# Reading the interface of a minibinder against a MarR-type protein

The starting design is an 88-residue helical minibinder that lays its third and fourth helices, and the loop between them, against helices of its target, an HTH marR-type domain-containing protein from Thiotrichaceae.

Target sequence: MPTKPNRKPEIGISSIEADIFKQANQYSDETLAEINQLLMIWGMTALQHSALRVIYVHDKEDVGLPSGEIGKHLITRVPDVTRLLDRMAEKKWLIRERDKNNRRVVRTRLTKIGIELVESTHSSLVKLEQDRLAHMTDREKAELKRLLELAVNHQAD

Starting binder sequence: GMSAEEAAEEVKELMKEFKELVEKKDLKGMAKLFKKFAKETENPRLSKVYAIQAKAVKYFAKDKLEKIEGYIKKALEDLVEEMREEEQ

The binder's Ile52 rests against the target's Gln37 and Met40, while its Gln53, Ala56, Phe60 and Ile72 gather around target Ile41. Binder Ile68 and Tyr71 cover target Trp42. Binder Tyr59 lies among target Leu38, Ser124, Lys127, Leu128 and Asp131, and its neighbor Lys58 forms a salt bridge with that aspartate.

Every structure and binding effect described here comes from computational prediction, not from measurement.

## 1. Tyr59 to Asp

Q: What happens when Tyr59, in the binder's third helix, becomes Asp?

A: Predicted affinity is far lower, and the starting design remains the running best. The tyrosine lay against target Leu38 and Leu128 and hydrogen-bonded to Asp131. With aspartate, the binder cannot be placed reliably. A short acid probably fills this space poorly and may repel target Asp131.

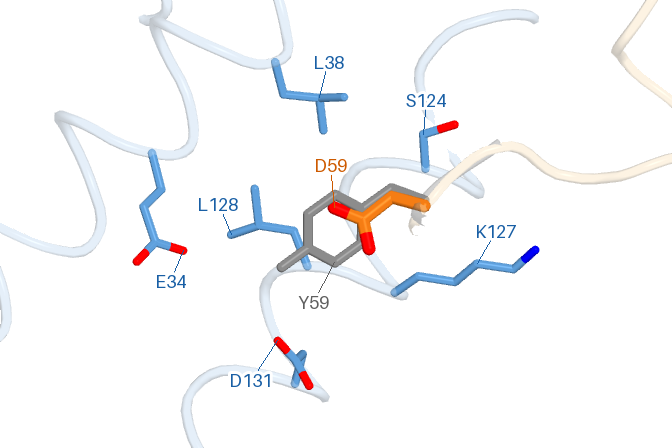
Tyr59 to Asp, laid onto the earlier pose, with the old side chain gray, the new one orange, and target residues including Leu38, Leu128 and Asp131 blue. Here and below, any dashes link polar atoms that lie close in one sampled model; the text counts only contacts that most of the models share.

## 2. Lys64 to Tyr

Q: How does the binder fare with its loop residue Lys64 changed to Tyr?

A: This candidate ranks higher and becomes the running best. Lysine only grazed target Glu119, whereas tyrosine settles against both Glu119 and Ser120, plausibly because a broad ring covers the helix better than a flexible chain. Elsewhere, binder Tyr71 gains a hydrogen bond to target Glu116, and binder Lys58 a backbone hydrogen bond to target Lys127.

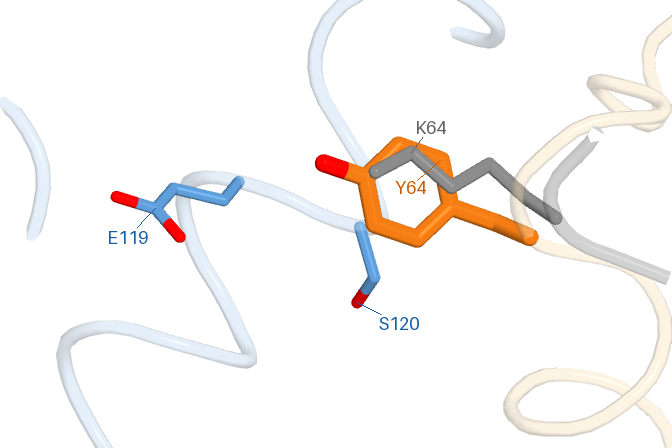
Lys64 to Tyr beside target Glu119 and Ser120.

## 3. Tyr64 to Glu and Tyr71 to Arg

Q: What follows from mutating Tyr64 to Glu in the loop and Tyr71 to Arg in the fourth helix?

A: The calculation strongly disfavors the pair, and neither is kept. Glu64 touches target Ser120 but leaves Glu119. Arg71 lies against target Ile41 and Trp42, giving up the Leu117 contact and the Glu116 hydrogen bond. Charged chains may cover these surfaces less well than rings, though the two effects cannot be separated.

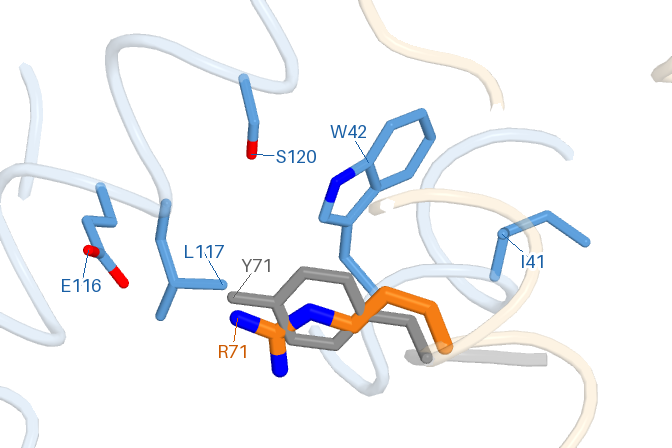
Tyr71 to Arg with target Ile41, Trp42, Glu116 and Leu117.

## 4. Phe60 to Asn

Q: At the start of the binder's loop, what does Phe60 to Asn do?

A: It is predicted to diminish binding greatly, so Phe60 stays. The ring leaned on target Ile41, and with asparagine no dependable binding arrangement emerges. A small polar amide is likely a poor partner for that hydrocarbon surface.

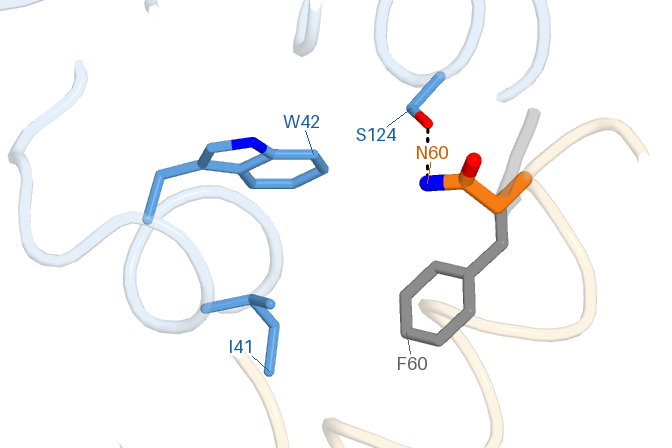
Phe60 to Asn near target Ile41, Trp42 and Ser124.

## 5. Lys58 to Trp

Q: What is the effect of Lys58 to Trp in the third helix?

A: The candidate ranks far lower and is dropped. Lysine made a salt bridge with target Asp131 and a backbone hydrogen bond to target Lys127, while tryptophan merely brushes both. The position seems to depend on complementary charge, which bulk does not replace.

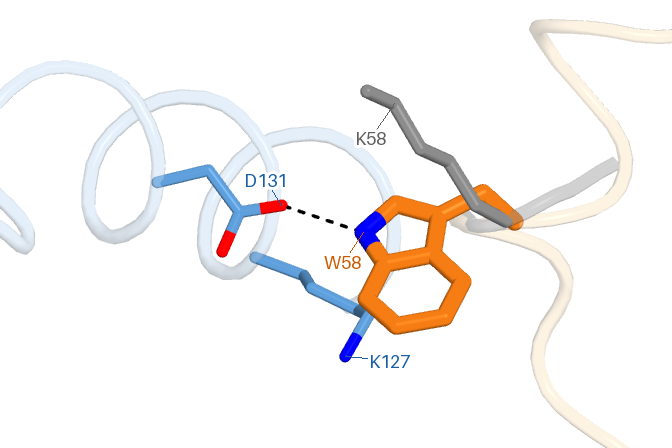
Lys58 to Trp beside target Lys127 and Asp131.

## 6. Ala31 to Lys and Tyr64 to Lys

Q: How do Ala31 to Lys, in the second helix, and Tyr64 to Lys, in the loop, fare together?

A: Predicted affinity is lower, leaving the running best unchanged. Binder position 31 has no lasting contact with the target in either form. Lys64 gives up target Ser120 and only skims Glu119. Because this reverses candidate 2, the lost ring is the likelier cause.

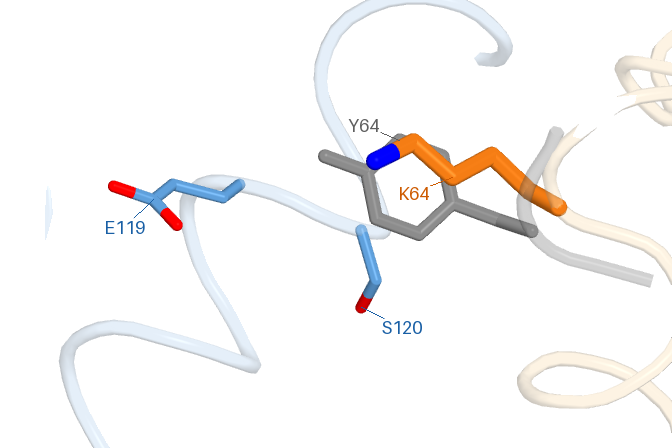
Tyr64 to Lys with target Glu119 and Ser120.

## 7. Ala61 to Asp

Q: What happens when the binder's loop residue Ala61 becomes Asp?

A: The mutation is predicted to boost binding and joins the running best. Alanine scarcely reached target Ser123 and Ser124. Aspartate sits against Ser123 and hydrogen-bonds to it, a natural pairing of carboxylate and hydroxyl that may explain the gain. The backbone hydrogen bond to target Lys127 also shifts from binder Lys58 to Phe60.

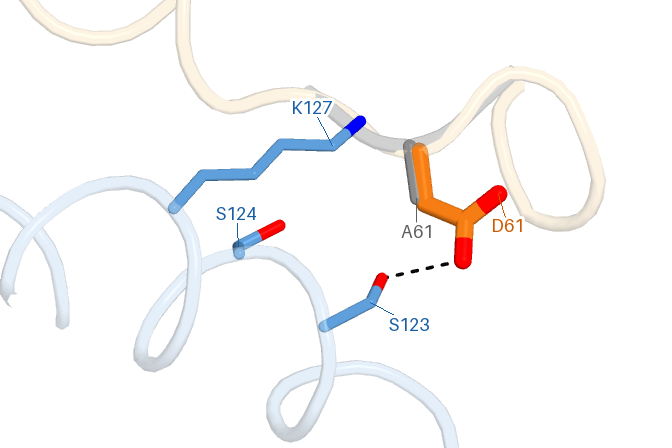
Ala61 to Asp near target Ser123, Ser124 and Lys127.

## 8. Phe60 to His

Q: How does Phe60 to His, in the same loop, compare with the running best?

A: It is predicted to be severely damaging and is discarded. Phenylalanine had a close contact with target Ile41 and a backbone hydrogen bond to Lys127, whereas histidine hardly meets either. Together with the asparagine result, this suggests that hydrophobic character matters more here than having a ring.

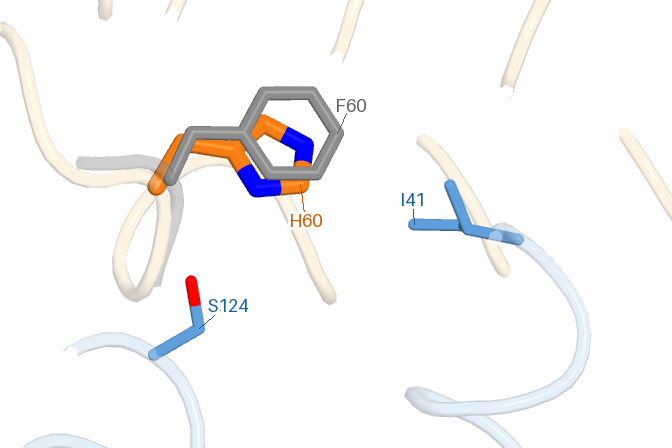
Phe60 to His beside target Ile41 and Ser124.

## 9. Gln53 to Met

Q: In the third helix, what comes of changing Gln53 to Met?

A: The calculation favors it, giving a new running best. Both side chains touch target Ile41, but methionine's nonpolar thioether probably suits isoleucine better than an amide does. The surroundings adjust too: binder Tyr71 now meets Ile41, while binder Ala56 and Ile72 lose close contact with it.

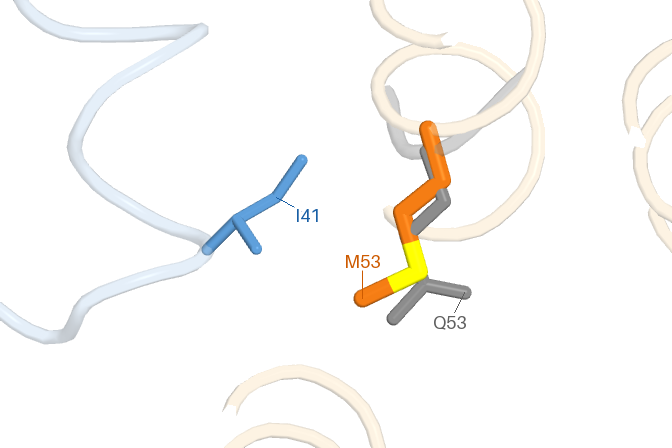
Gln53 to Met next to target Ile41.

## 10. Glu42 to Gly and Phe60 to Leu

Q: What results from Glu42 to Gly and Phe60 to Leu, in separate binder loops?

A: The pair is predicted to be tolerated, ranking about level, and is not carried forward. Binder position 42 makes no steady target contact before or after. Leu60 rests on target Trp42, replacing phenylalanine's Ile41 contact and backbone bond to Lys127. Another hydrophobic side chain can apparently serve here.

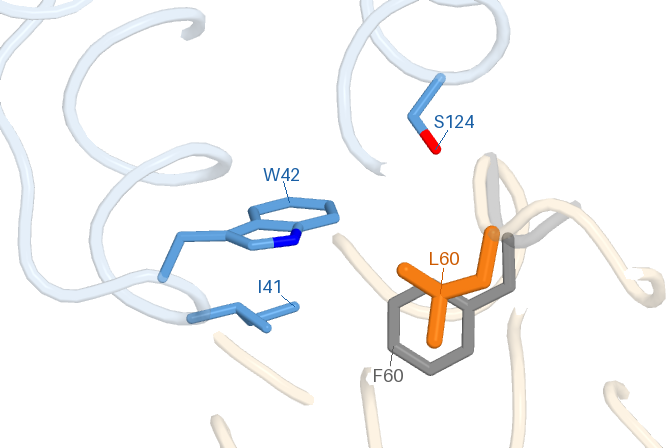
Phe60 to Leu with target Ile41, Trp42 and Ser124.

## 11. Tyr71 to Asn

Q: What does Tyr71 to Asn do in the fourth helix?

A: It is predicted to diminish binding, so tyrosine is retained. Asparagine still touches target Ile41 and Trp42 but loses Leu117 and the hydrogen bond to Glu116, as arginine did in candidate 3. A long, rigid ring tipped with a hydroxyl seems better shaped to span these target helices.

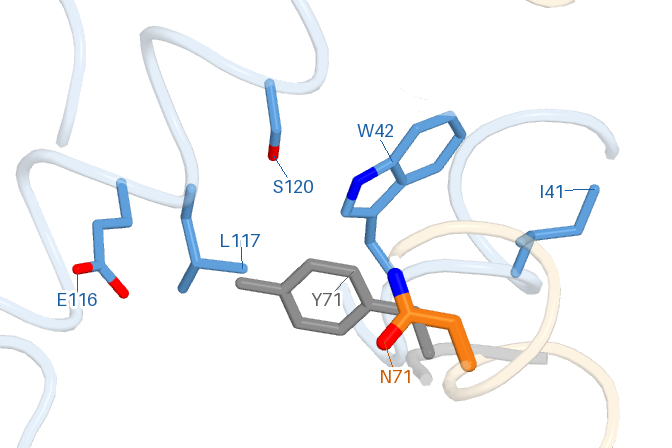
Tyr71 to Asn among target Ile41, Trp42, Glu116 and Leu117.

## 12. Ala56 to Asn and Ala75 to Thr

Q: How does the binder respond to Ala56 to Asn in its third helix plus Ala75 to Thr in its fourth?

A: The combination is predicted to be advantageous, and both enter the running best. Each alanine made only glancing contact. Asn56 now reaches target Leu38, and Thr75 hydrogen-bonds to the backbone of target Ile41. Among other shifts, binder Phe60 gains contact with target Trp42 and loses its backbone bond to Lys127. The larger side chains may close gaps, but neither can be credited alone.

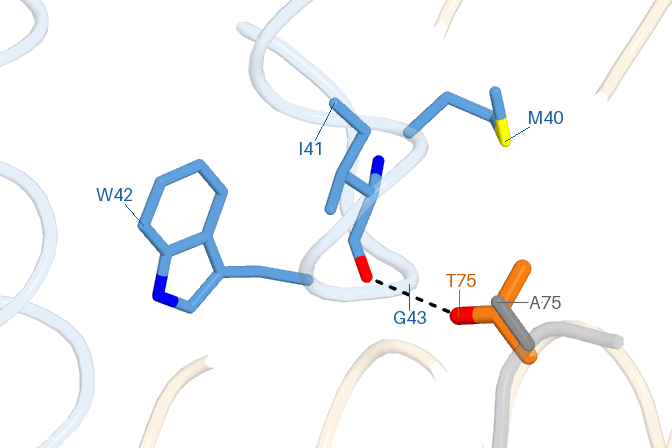
Ala75 to Thr near target Met40, Ile41, Trp42 and Gly43.

## 13. Tyr59 to Met and Phe60 to Met

Q: Where the third helix meets the loop, what follows from Tyr59 to Met and Phe60 to Met?

A: This candidate ranks lower and is set aside. Met60 preserves the contacts with target Ile41 and Trp42. Met59 keeps only target Leu128 and the backbone hydrogen bond to Ser124, and binder Lys58 loses its salt bridge to target Asp131. The contacts point toward position 59, although the paired mutations leave that unproven.

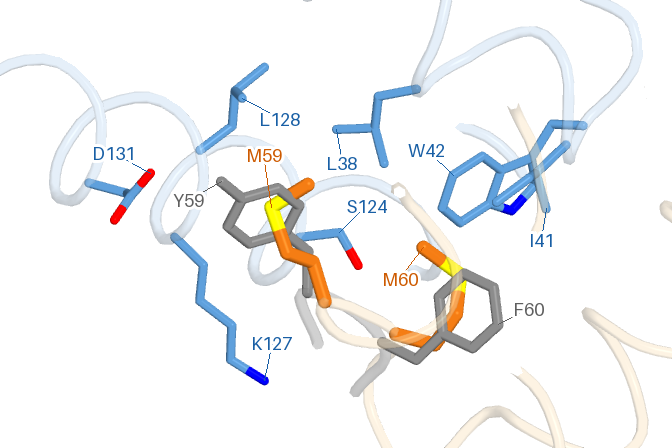
Tyr59 to Met and Phe60 to Met with target Leu38, Ile41, Trp42, Leu128 and Asp131.

## 14. Tyr59 to Asn

Q: What happens with Tyr59 to Asn alone in the third helix?

A: Predicted affinity is much lower, and the running best stands. The binder adopts a different pose, with Asn59 against target Met40, away from tyrosine's site between Leu38 and Asp131. Since asparagine is neutral, the loss of the large side chain, and not just charge, probably also lay behind the aspartate result.

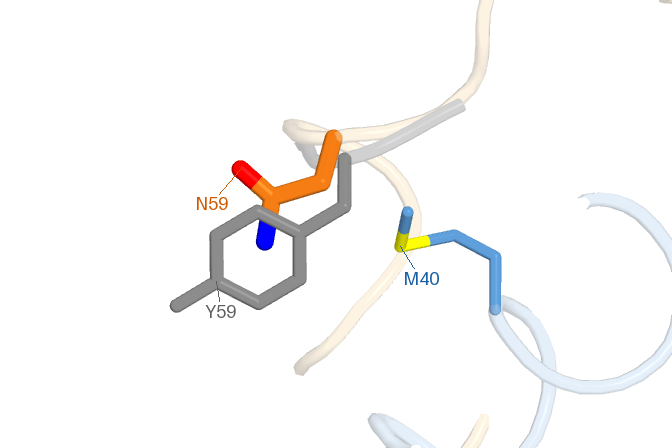
Tyr59 to Asn near target Met40, with the old binder laid onto the new pose.

## 15. Tyr59 to Met and Asp61 to Asn

Q: How does Tyr59 to Met fare alongside Asp61 to Asn in the adjoining loop?

A: The pair is heavily disfavored by the calculation and is not kept. Asn61 still hydrogen-bonds to target Ser123, and Met59 retains tyrosine's contacts except the hydrogen bond to target Asp131. That bond or the charge at binder position 61 may matter, but the contacts do not readily explain so large a drop.

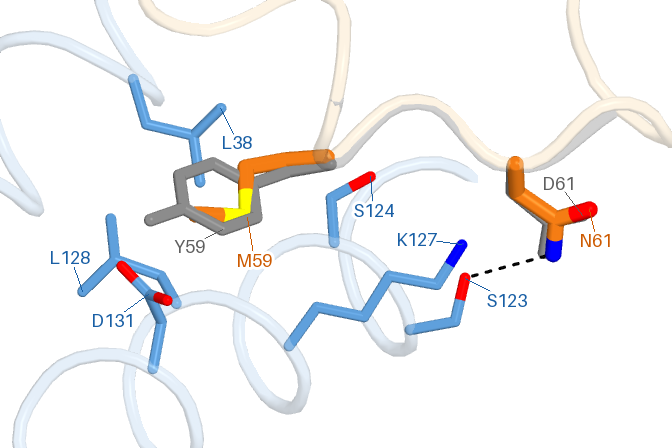
Tyr59 to Met and Asp61 to Asn with target Leu38, Ser123, Ser124 and Asp131.

## 16. Ile68 to Val

Q: What is the effect of Ile68 to Val in the fourth helix?

A: Predicted affinity is essentially unchanged, and the running best keeps isoleucine. Both side chains rest against target Trp42, so isoleucine's extra carbon appears to add little.

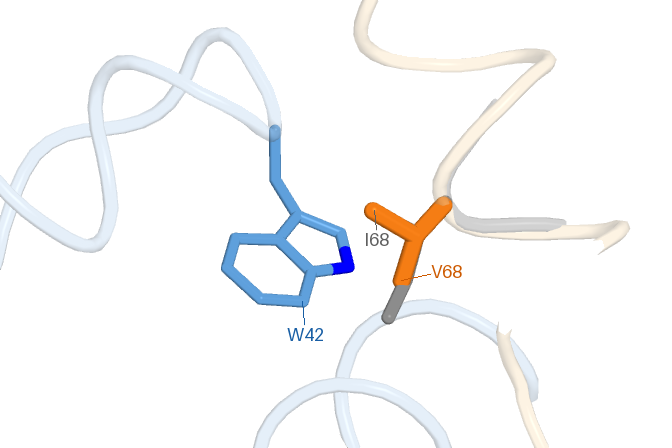
Ile68 to Val beside target Trp42.

## The overall best and what the target wants

Candidate 12 is the overall best and ranks far higher than the start. It carries Gln53 to Met, Ala56 to Asn, Ala61 to Asp, Lys64 to Tyr and Ala75 to Thr.

Final binder sequence: GMSAEEAAEEVKELMKEFKELVEKKDLKGMAKLFKKFAKETENPRLSKVYAIMAKNVKYFDKDYLEKIEGYIKKTLEDLVEEMREEEQ

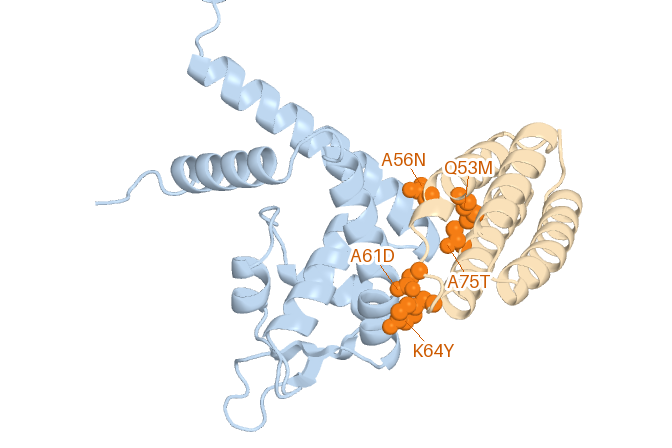
The whole final complex, with the target pale blue, the binder pale orange, and side chains that differ from the start as orange spheres.

The predictions favor nonpolar cover over target Ile41 and Trp42. On the binder, that means Met at 53, Phe at 60 (Leu appears tolerated), and Ile or Val at 68. They also favor tyrosines at 59, bridging target Leu38 and Leu128 while bonding to Asp131; at 71, spanning target Trp42, Leu117 and Glu116; and at 64, over target Glu119 and Ser120.

Around this core, the calculation prefers matched polar partners: binder Lys58 for target Asp131, and binder Asp61 for target Ser123. The binder's Asn56 and Thr75 are favored as a pair.

The predictions argue against small polar residues at binder positions 59 and 71, polar side chains at 60, a return to lysine at 64, and trading the positive charge at 58 for aromatic bulk.